User: A site on Stage II sporulation protein P from Halalkalibacter oceani mixes exposed backbone, greasy side chains and acidic groups. How can a 75-residue minibinder satisfy all three?

The target sequence is: MTRPHYCFCLFMMLAFVALSGCQRENTEEIESISAPAITILHHETDSGEGKKLEQMLEKQKIGVVYAESVEEIAENSIVFSFFDDELDREKTTTTLDGHETARVLFTVTPDSDYYPLLEQIAIEIEERYPGIPRGLILSEEQGLSDEVIYIAVGGPENTAAEKESTIAILSDYFVHYFAE

The starting binder is: MSDEPKHLRLRIYLSDGDELVFVYFGPANPAVDGVEVEILGDDVVVVRFDNGERTRTIYLDDDVVIERVEVEEVA

Here is the predicted structure of the unmutated complex.
């Protein structure tokens, strides 16, 4: 004689839970629509240049993710990893429009599919900002991935402002690259 | 159209098996203006063009030796 009241309360609780679950799933589907175009892979020697590029790209509405490991690399993205260079200021600095600016070095493996892209980047940056590119290294060093572009922005004697100027140049390049 | 400036690819072959590639905006007429490549000691490459008016200096790590340098036009 007491079962009807129990069944009625259980049915009402189940219906409420189902509605709440559906709304959460819709929100997550909206967030998954934008696929990242760029992955920035964490490197233990990065002094913060990777995060700065991420912030600049996000302001420009370019899809970017910061990956703590290779498993977090977004599919079909351009993958960068920033590291510090130990060269002297004279080797890592140029003057751009009357301001000292950090230079940039790219490293990839010889088998990397990124080589044509990096040559294009180096050509276009050298044309607009002569002296900023330090070149491209093709390296067979153990531990390098064919799927990653390794970047050094300036060196230990460059100021944060000098490095930020160069990161802004890279960000501006990709704004134009993806607008095409 | 042979008077337009060209992009040049500099390849520096290193003793550790690495290649350093640099792409720069070269002279419109290499036969007249010339591109000169000089290796200083073991670890510095100097590229001169525009009759010496433009210079690029490439610094290498102390632990590597330059084995060969090639210059080519970028297609």
């Amino acid at each position: 004689m007491t079962r009807p009241h129990y069944c009625f309360c259980l049915f009402m609780m189940l219906a409420f839970v189902a509605l709440s679950g559906c709304q959460r799933e819709n929100t997550e589907e909206i967030e998954s629509i934008s696929a990242p175009a760029i992955t920035i892979l964490h490197h233990e020697t990065d002094s913060g240049e990777g995060k700065k590029l991420e912030q600049m790209l996000e302001k420009q509405k370019i899809g970017v993710v910061y990956a703590e490991s290779v498993e977090e690399i977004a599919e079909n993205s351009i993958v960068f990893s920033f590291f510090d260079d130990e060269l002297d200021r004279e080797k890592t600095t140029t003057t751009l429009d009357g301001h000292e600016t950090a230079r940039v070095l790219f490293t990839v493996t010889p088998d990397s599919d990124y080589y044509p892209l990096l040559e294009q980047i180096a050509i276009e940056i050298e044309e607009r900002y002569p002296g900023i590119p330090r070149g491209l290294i093709l390296s067979e060093e153990q531990g390098l991935s064919d799927e990653v572009i390794y970047i050094a922005v300036g060196g230990p004697e460059n100021t944060a402002a000098e490095k930020e100027s160069t990161i802004a140049i890279l960000s501006d390049y990709f704004v134009h690259y993806f607008a095409e | 159209m042979s008077d337009e400036p060209k992009h040049l690819r500099l390849r520096i072959y290193l003793s550790d098996g690495d290649e350093l590639v640099f792409v720069y905006f070269g002279p419109a007429n290499p036969a007249v203006d010339g591109v000169e490549v000089e290796i200083l000691g073991d670890d510095v490459v100097v590229v001169r063009f525009d009759n010496g008016e433009r210079t690029r200096t490439i610094y290498l790590d102390d632990d590597v030796v330059i084995e060969r340098v090639e210059v080519e036009e970028v297609a």

Advisor: Initially, the binder's second strand pairs with the backbone of target L136 and L138, while binder R9 and R56 form salt bridges to target E119 and E126. All structures and outcomes here are computed, not measured. Replacements are in the binder, and each design is compared with the incumbent, the best so far.

User: How does Y to E at position 24 alter the interaction?

Advisor: The predicted interaction is diminished, with no reliable pose. Y24 has no lasting target contact, so contacts don't explain it; added acid may suit this glutamate-rich site poorly.

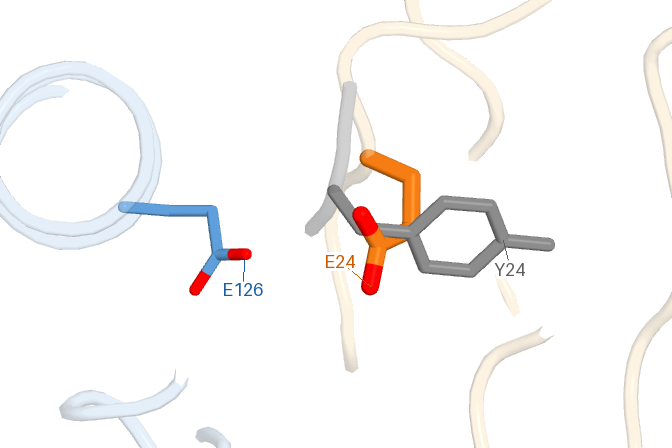
Y to E at position 24 near target E126, with the old side chain gray, the new orange and target residues blue. Each close-up shows one of several predicted models, with close polar atoms joined by dashes; the text follows the consensus of the predictions, so the two can differ.

User: Do P to V at position 30 and A to Q at position 75 make it stick better?

Advisor: No, predicted binding stays roughly level. Neither loop position engages the target before or after.

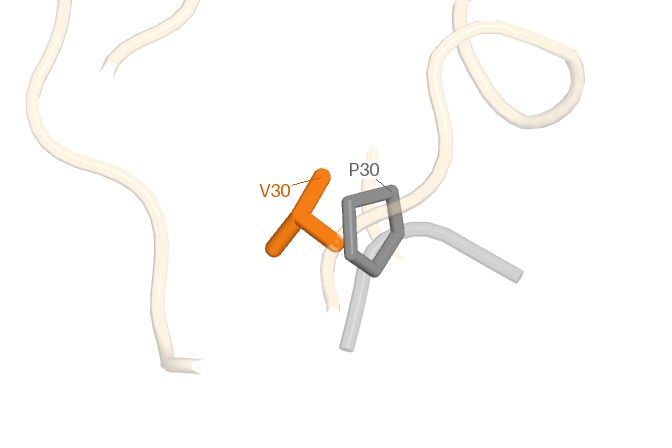
P to V at position 30, with no target residue close enough to draw.

User: True or false: V to A at position 21 with Y to S at position 59 binds less tightly.

Advisor: True, as modelled, and the pose is uncertain. V21 lies against target Y115 and L138, and Y59 against target K91. Shrinking either could cost contact.

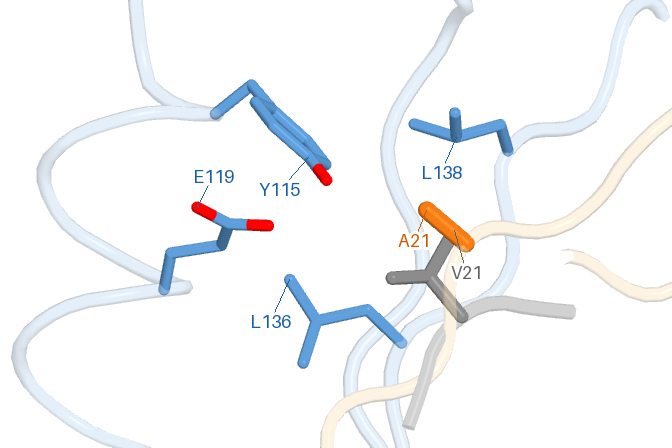
V to A at position 21, overlaid on the earlier pose, near target Y115 and L138.

User: Suppose we have H to N at position 7, V to L at position 21 and R to A at position 56. Is it a poorer binder?

Advisor: Yes, a far poorer one is predicted, with no dependable pose. H7's hydrogen bond to target E127 is at stake, and alanine cannot keep R56's salt bridge, but no single cause is isolated.

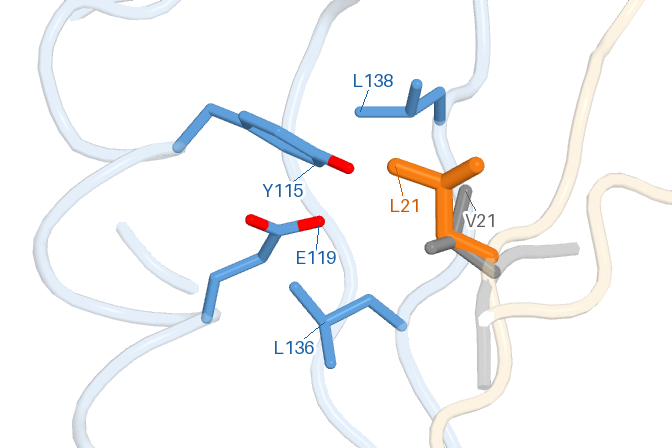
V to L at position 21, overlaid on the earlier pose, near target Y115 and L138.

User: What does D to L at position 18 do?

Advisor: It leaves the predicted interaction about unaltered. Leucine still touches target S139 but gives up the hydrogen bond to it and the contact with target I137, while binder V21 loses target L138. That hydrogen bond seems dispensable. The incumbent stays.

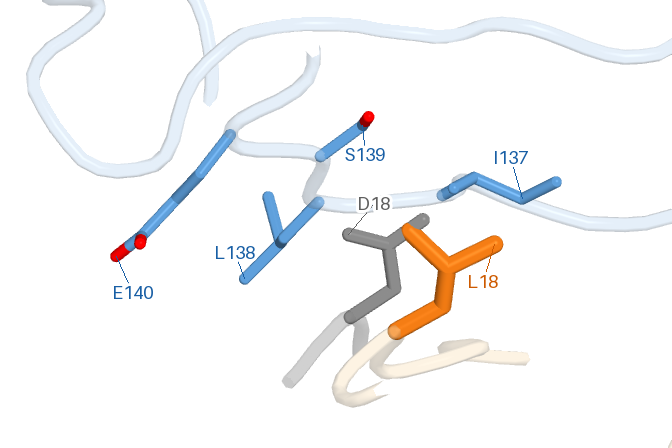
D to L at position 18 near target I137 and S139.

User: Do V to E at position 23, F to I at position 25, T to R at position 57 and Y to L at position 59 help?

Advisor: No, predicted binding is much worse, and placement is unclear. Among several possible causes, glutamate brings negative charge to where V23 meets target E119 and I123.

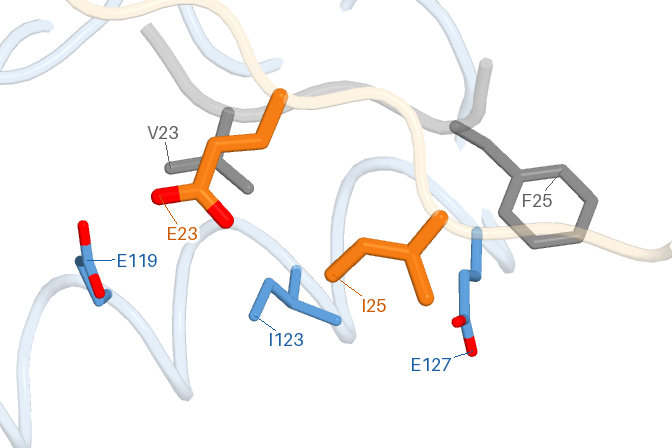
V to E at position 23 and F to I at position 25, overlaid on the earlier pose, near target E119, I123 and E127.

User: True or false: D to W at position 18, Y to Q at position 59 and V to H at position 74 weaken binding.

Advisor: True, greatly, in a prediction with no settled pose. Tryptophan might crowd target I137 and S139, or losing Y59's ring beside target K91 might matter.

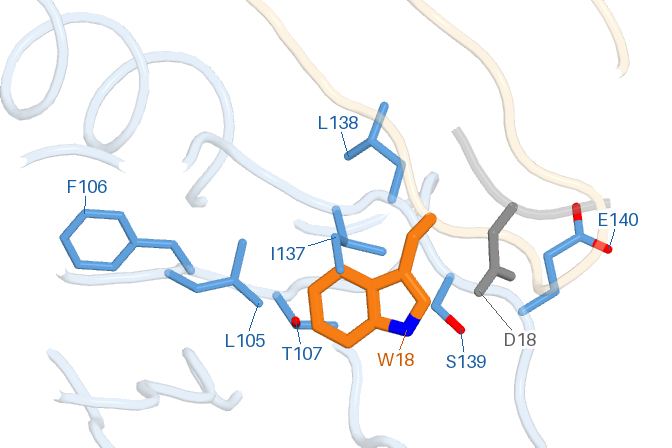
D to W at position 18, overlaid on the earlier pose, near target I137 and S139.

User: With R to Y at position 11 and D to W at position 61, is it poorer?

Advisor: Yes, it is predicted to be poorer, and docks uncertainly. R11 only grazes target Y115 and L138, and D61 target L87, so these contacts explain little.

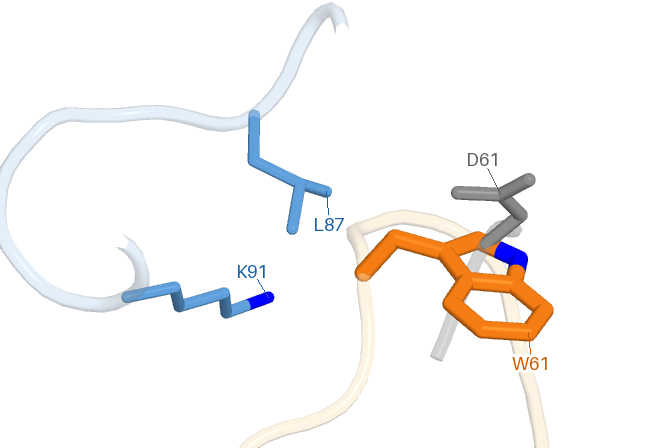
D to W at position 61 near target L87 and K91.

User: How do V to T at position 21 and F to Y at position 25 affect it?

Advisor: The modelled interaction is diminished, without a trustworthy pose. Each adds a hydroxyl, near target Y115 and E127 respectively; the cause remains unclear.

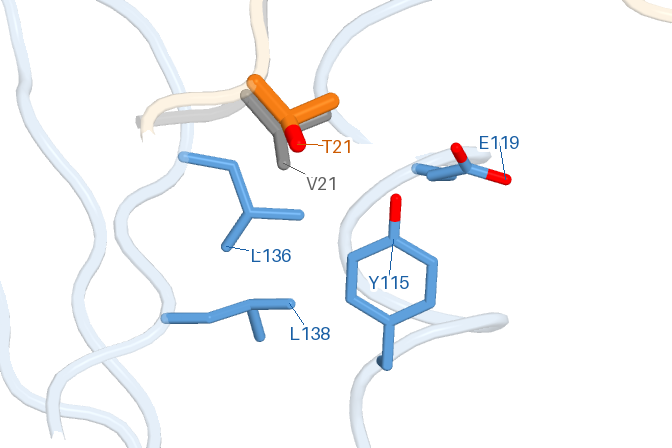
V to T at position 21 near target Y115 and L138.

User: Does V to P at position 23 make it stick better?

Advisor: Yes, predicted binding improves, making this the incumbent. Proline keeps valine's contacts with target E119 and I123 and adds A122 and L136. Its compact ring probably fits between the target's helix and strand, outweighing binder R9's lost hydrogen bond to target Y115.

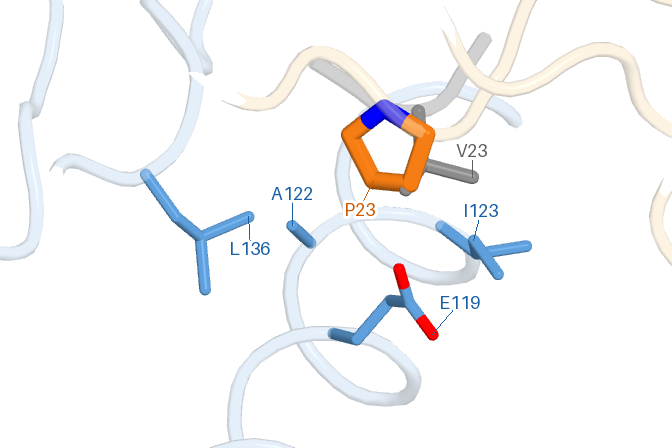
V to P at position 23 near target E119, A122, I123 and L136.

User: True or false: R to K at position 11, D to F at position 18 and F to W at position 22 loosen binding.

Advisor: True, it is predicted to bind far less tightly, in no clear pose. F22 rests against target R134 and G135, where tryptophan may be too bulky, though the other replacements could contribute.

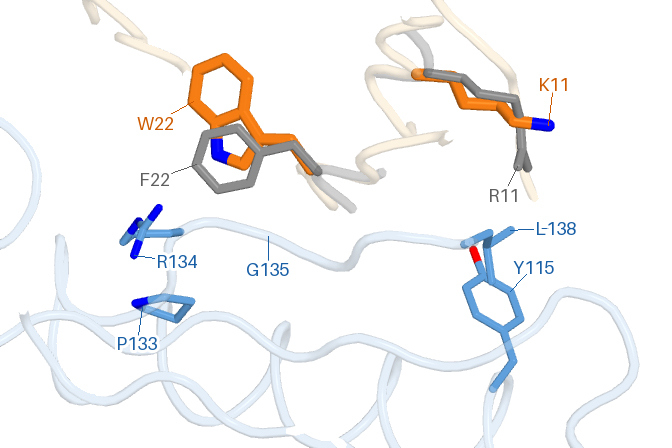
F to W at position 22 and R to K at position 11, overlaid on the earlier pose, near target Y115, R134 and G135.

User: Suppose L to F at position 20 is present. Is it poorer?

Advisor: No, it is predicted to be better and becomes the incumbent. Leucine merely brushes target L105, R134, G135 and I137, whereas phenylalanine settles against them, although binder F22 loses G135. The broader ring likely fills space left open by tiny G135.

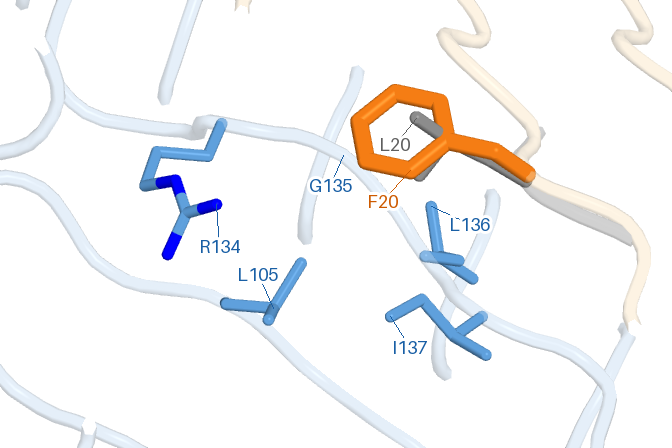
L to F at position 20 near target L105, R134, G135 and I137.

User: What do E to Q at position 19, F to L at position 25 and V to F at position 46 do?

Advisor: The predicted interaction is enhanced, and all carry forward. Q19 keeps the backbone bond to target L138 and now also leans against that residue. Positions 25 and 46 stay out of contact. Shedding negative charge may help, but is not isolated.

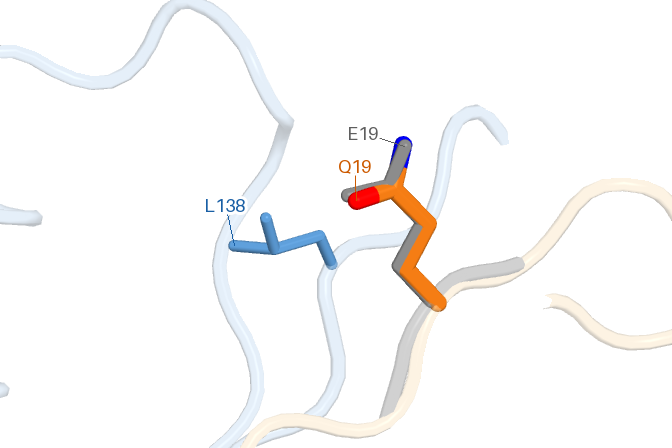
E to Q at position 19 near target L138.

User: Does Y to L at position 59 improve binding?

Advisor: No, predicted binding is much worse. Leucine touches target L87 instead of K91, and even easing the like-charge approach of binder D61 to target D85 does not compensate. Tyrosine's flat ring probably suits lysine's long chain.

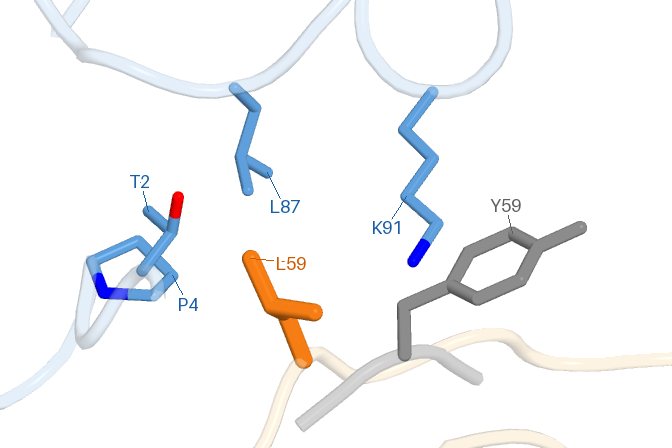
Y to L at position 59, with the old binder overlaid on the new pose, near target L87 and K91.

User: True or false: G to D at position 34 with R to H at position 56 binds less tightly.

Advisor: False; it is predicted to bind more tightly and becomes the incumbent. Histidine trades the salt bridge with target E126 for glancing contacts around it, and loop position 34 stays off the interface. Contacts don't explain the gain.

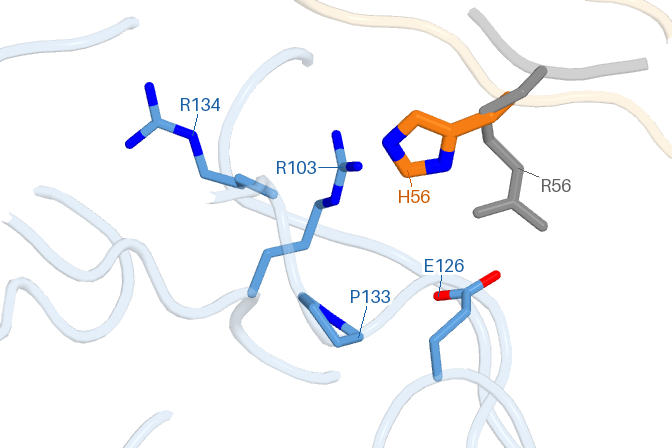
R to H at position 56 near target R103, E126, P133 and R134.

User: Suppose we add H to K at position 7, V to N at position 21, Y to F at position 24 and N to D at position 29. Is it poorer?

Advisor: No, the prediction is better, and all join the incumbent. K7 hydrogen-bonds to target Q120 and lies more firmly against I123. N21 keeps its backbone pairing and hydrogen-bonds to target Y115, as binder R9 does again. Position 24, lately against target I123, E126 and E127, withdraws as binder L25 meets I123 and E127. D29 makes no contact. The new hydrogen bonds plausibly help, but credit cannot be divided.

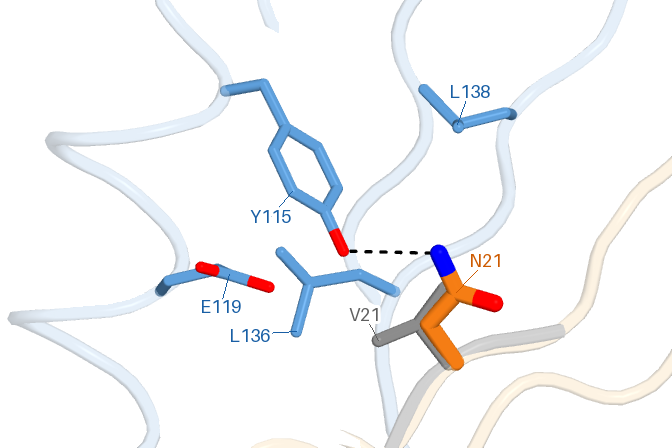
V to N at position 21 near target Y115, L136 and L138.

User: How do R to K at position 9, D to E at position 43 and R to L at position 54 alter things?

Advisor: The predicted interaction is greatly diminished. K9 preserves arginine's bonds, and D43 only skimmed target K91. The likeliest cause is L54, which forfeits salt bridges to target E126 and E127 and a hydrogen bond to E126's backbone. Binder K7 and T57 also lose hydrogen bonds, and binder D62's new bridge to target K91 does not rescue it.

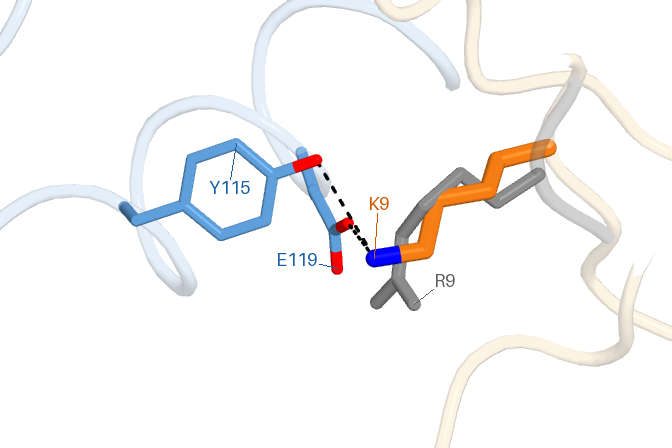
R to K at position 9 near target Y115 and E119.

User: Do N to D at position 21, I to M at position 58, Y to R at position 59 and V to I at position 74 help?

Advisor: No, predicted binding is much worse. D21 keeps its hydrogen bonds but brings charge near target E119, and R59 abandons target K91. M58 loses a faint contact, I74 gains one with target E119, and binder K7 and R54 lose hydrogen bonds. Losing tyrosine is a plausible contributor.

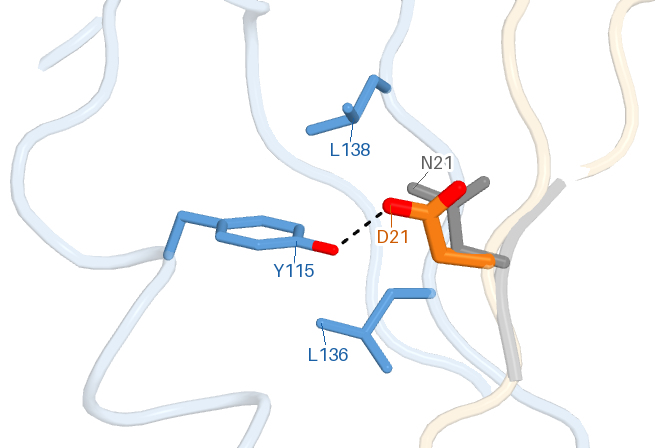
N to D at position 21 near target Y115, L136 and L138.

User: Which design is best overall?

Advisor: The incumbent, which gained K7, N21, F24 and D29 together. Its modelled interface is confident, and predicted binding far exceeds the start's.

Its sequence is: MSDEPKKLRLRIYLSDGDQFNFPFLGPADPAVDDVEVEILGDDVVFVRFDNGERTHTIYLDDDVVIERVEVEEVA

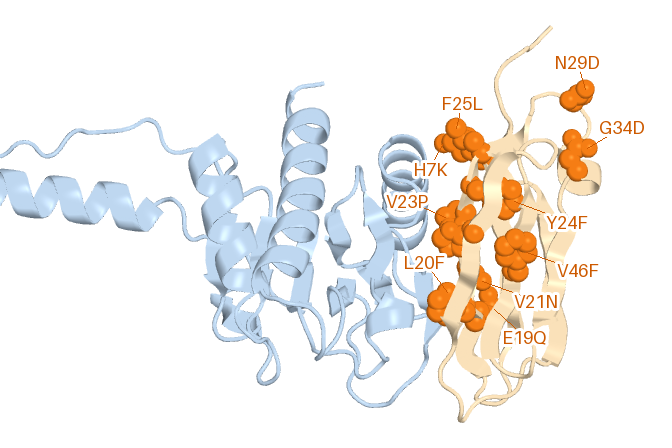
The final complex, with the target pale blue, the binder pale orange and changed side chains as orange spheres.

User: What does this target want from a binder?

Advisor: The predictions favor a strand whose positions 19 and 21 pair with the backbone of target L138 and L136. Single replacements support phenylalanine at binder position 20 over target G135, proline at 23 against the target helix, and tyrosine at 59 beside target K91.

With less direct evidence, they favor neutral amides at binder positions 19 and 21, lysine at 7 for target Q120, and positive side chains at 9 and 54 for target E119, E126 and E127. They disfavor glutamate at binder position 24 and removing Y59. Acids at 21 or 23 and large aromatics at 18 are also suspect, though seen only alongside other replacements.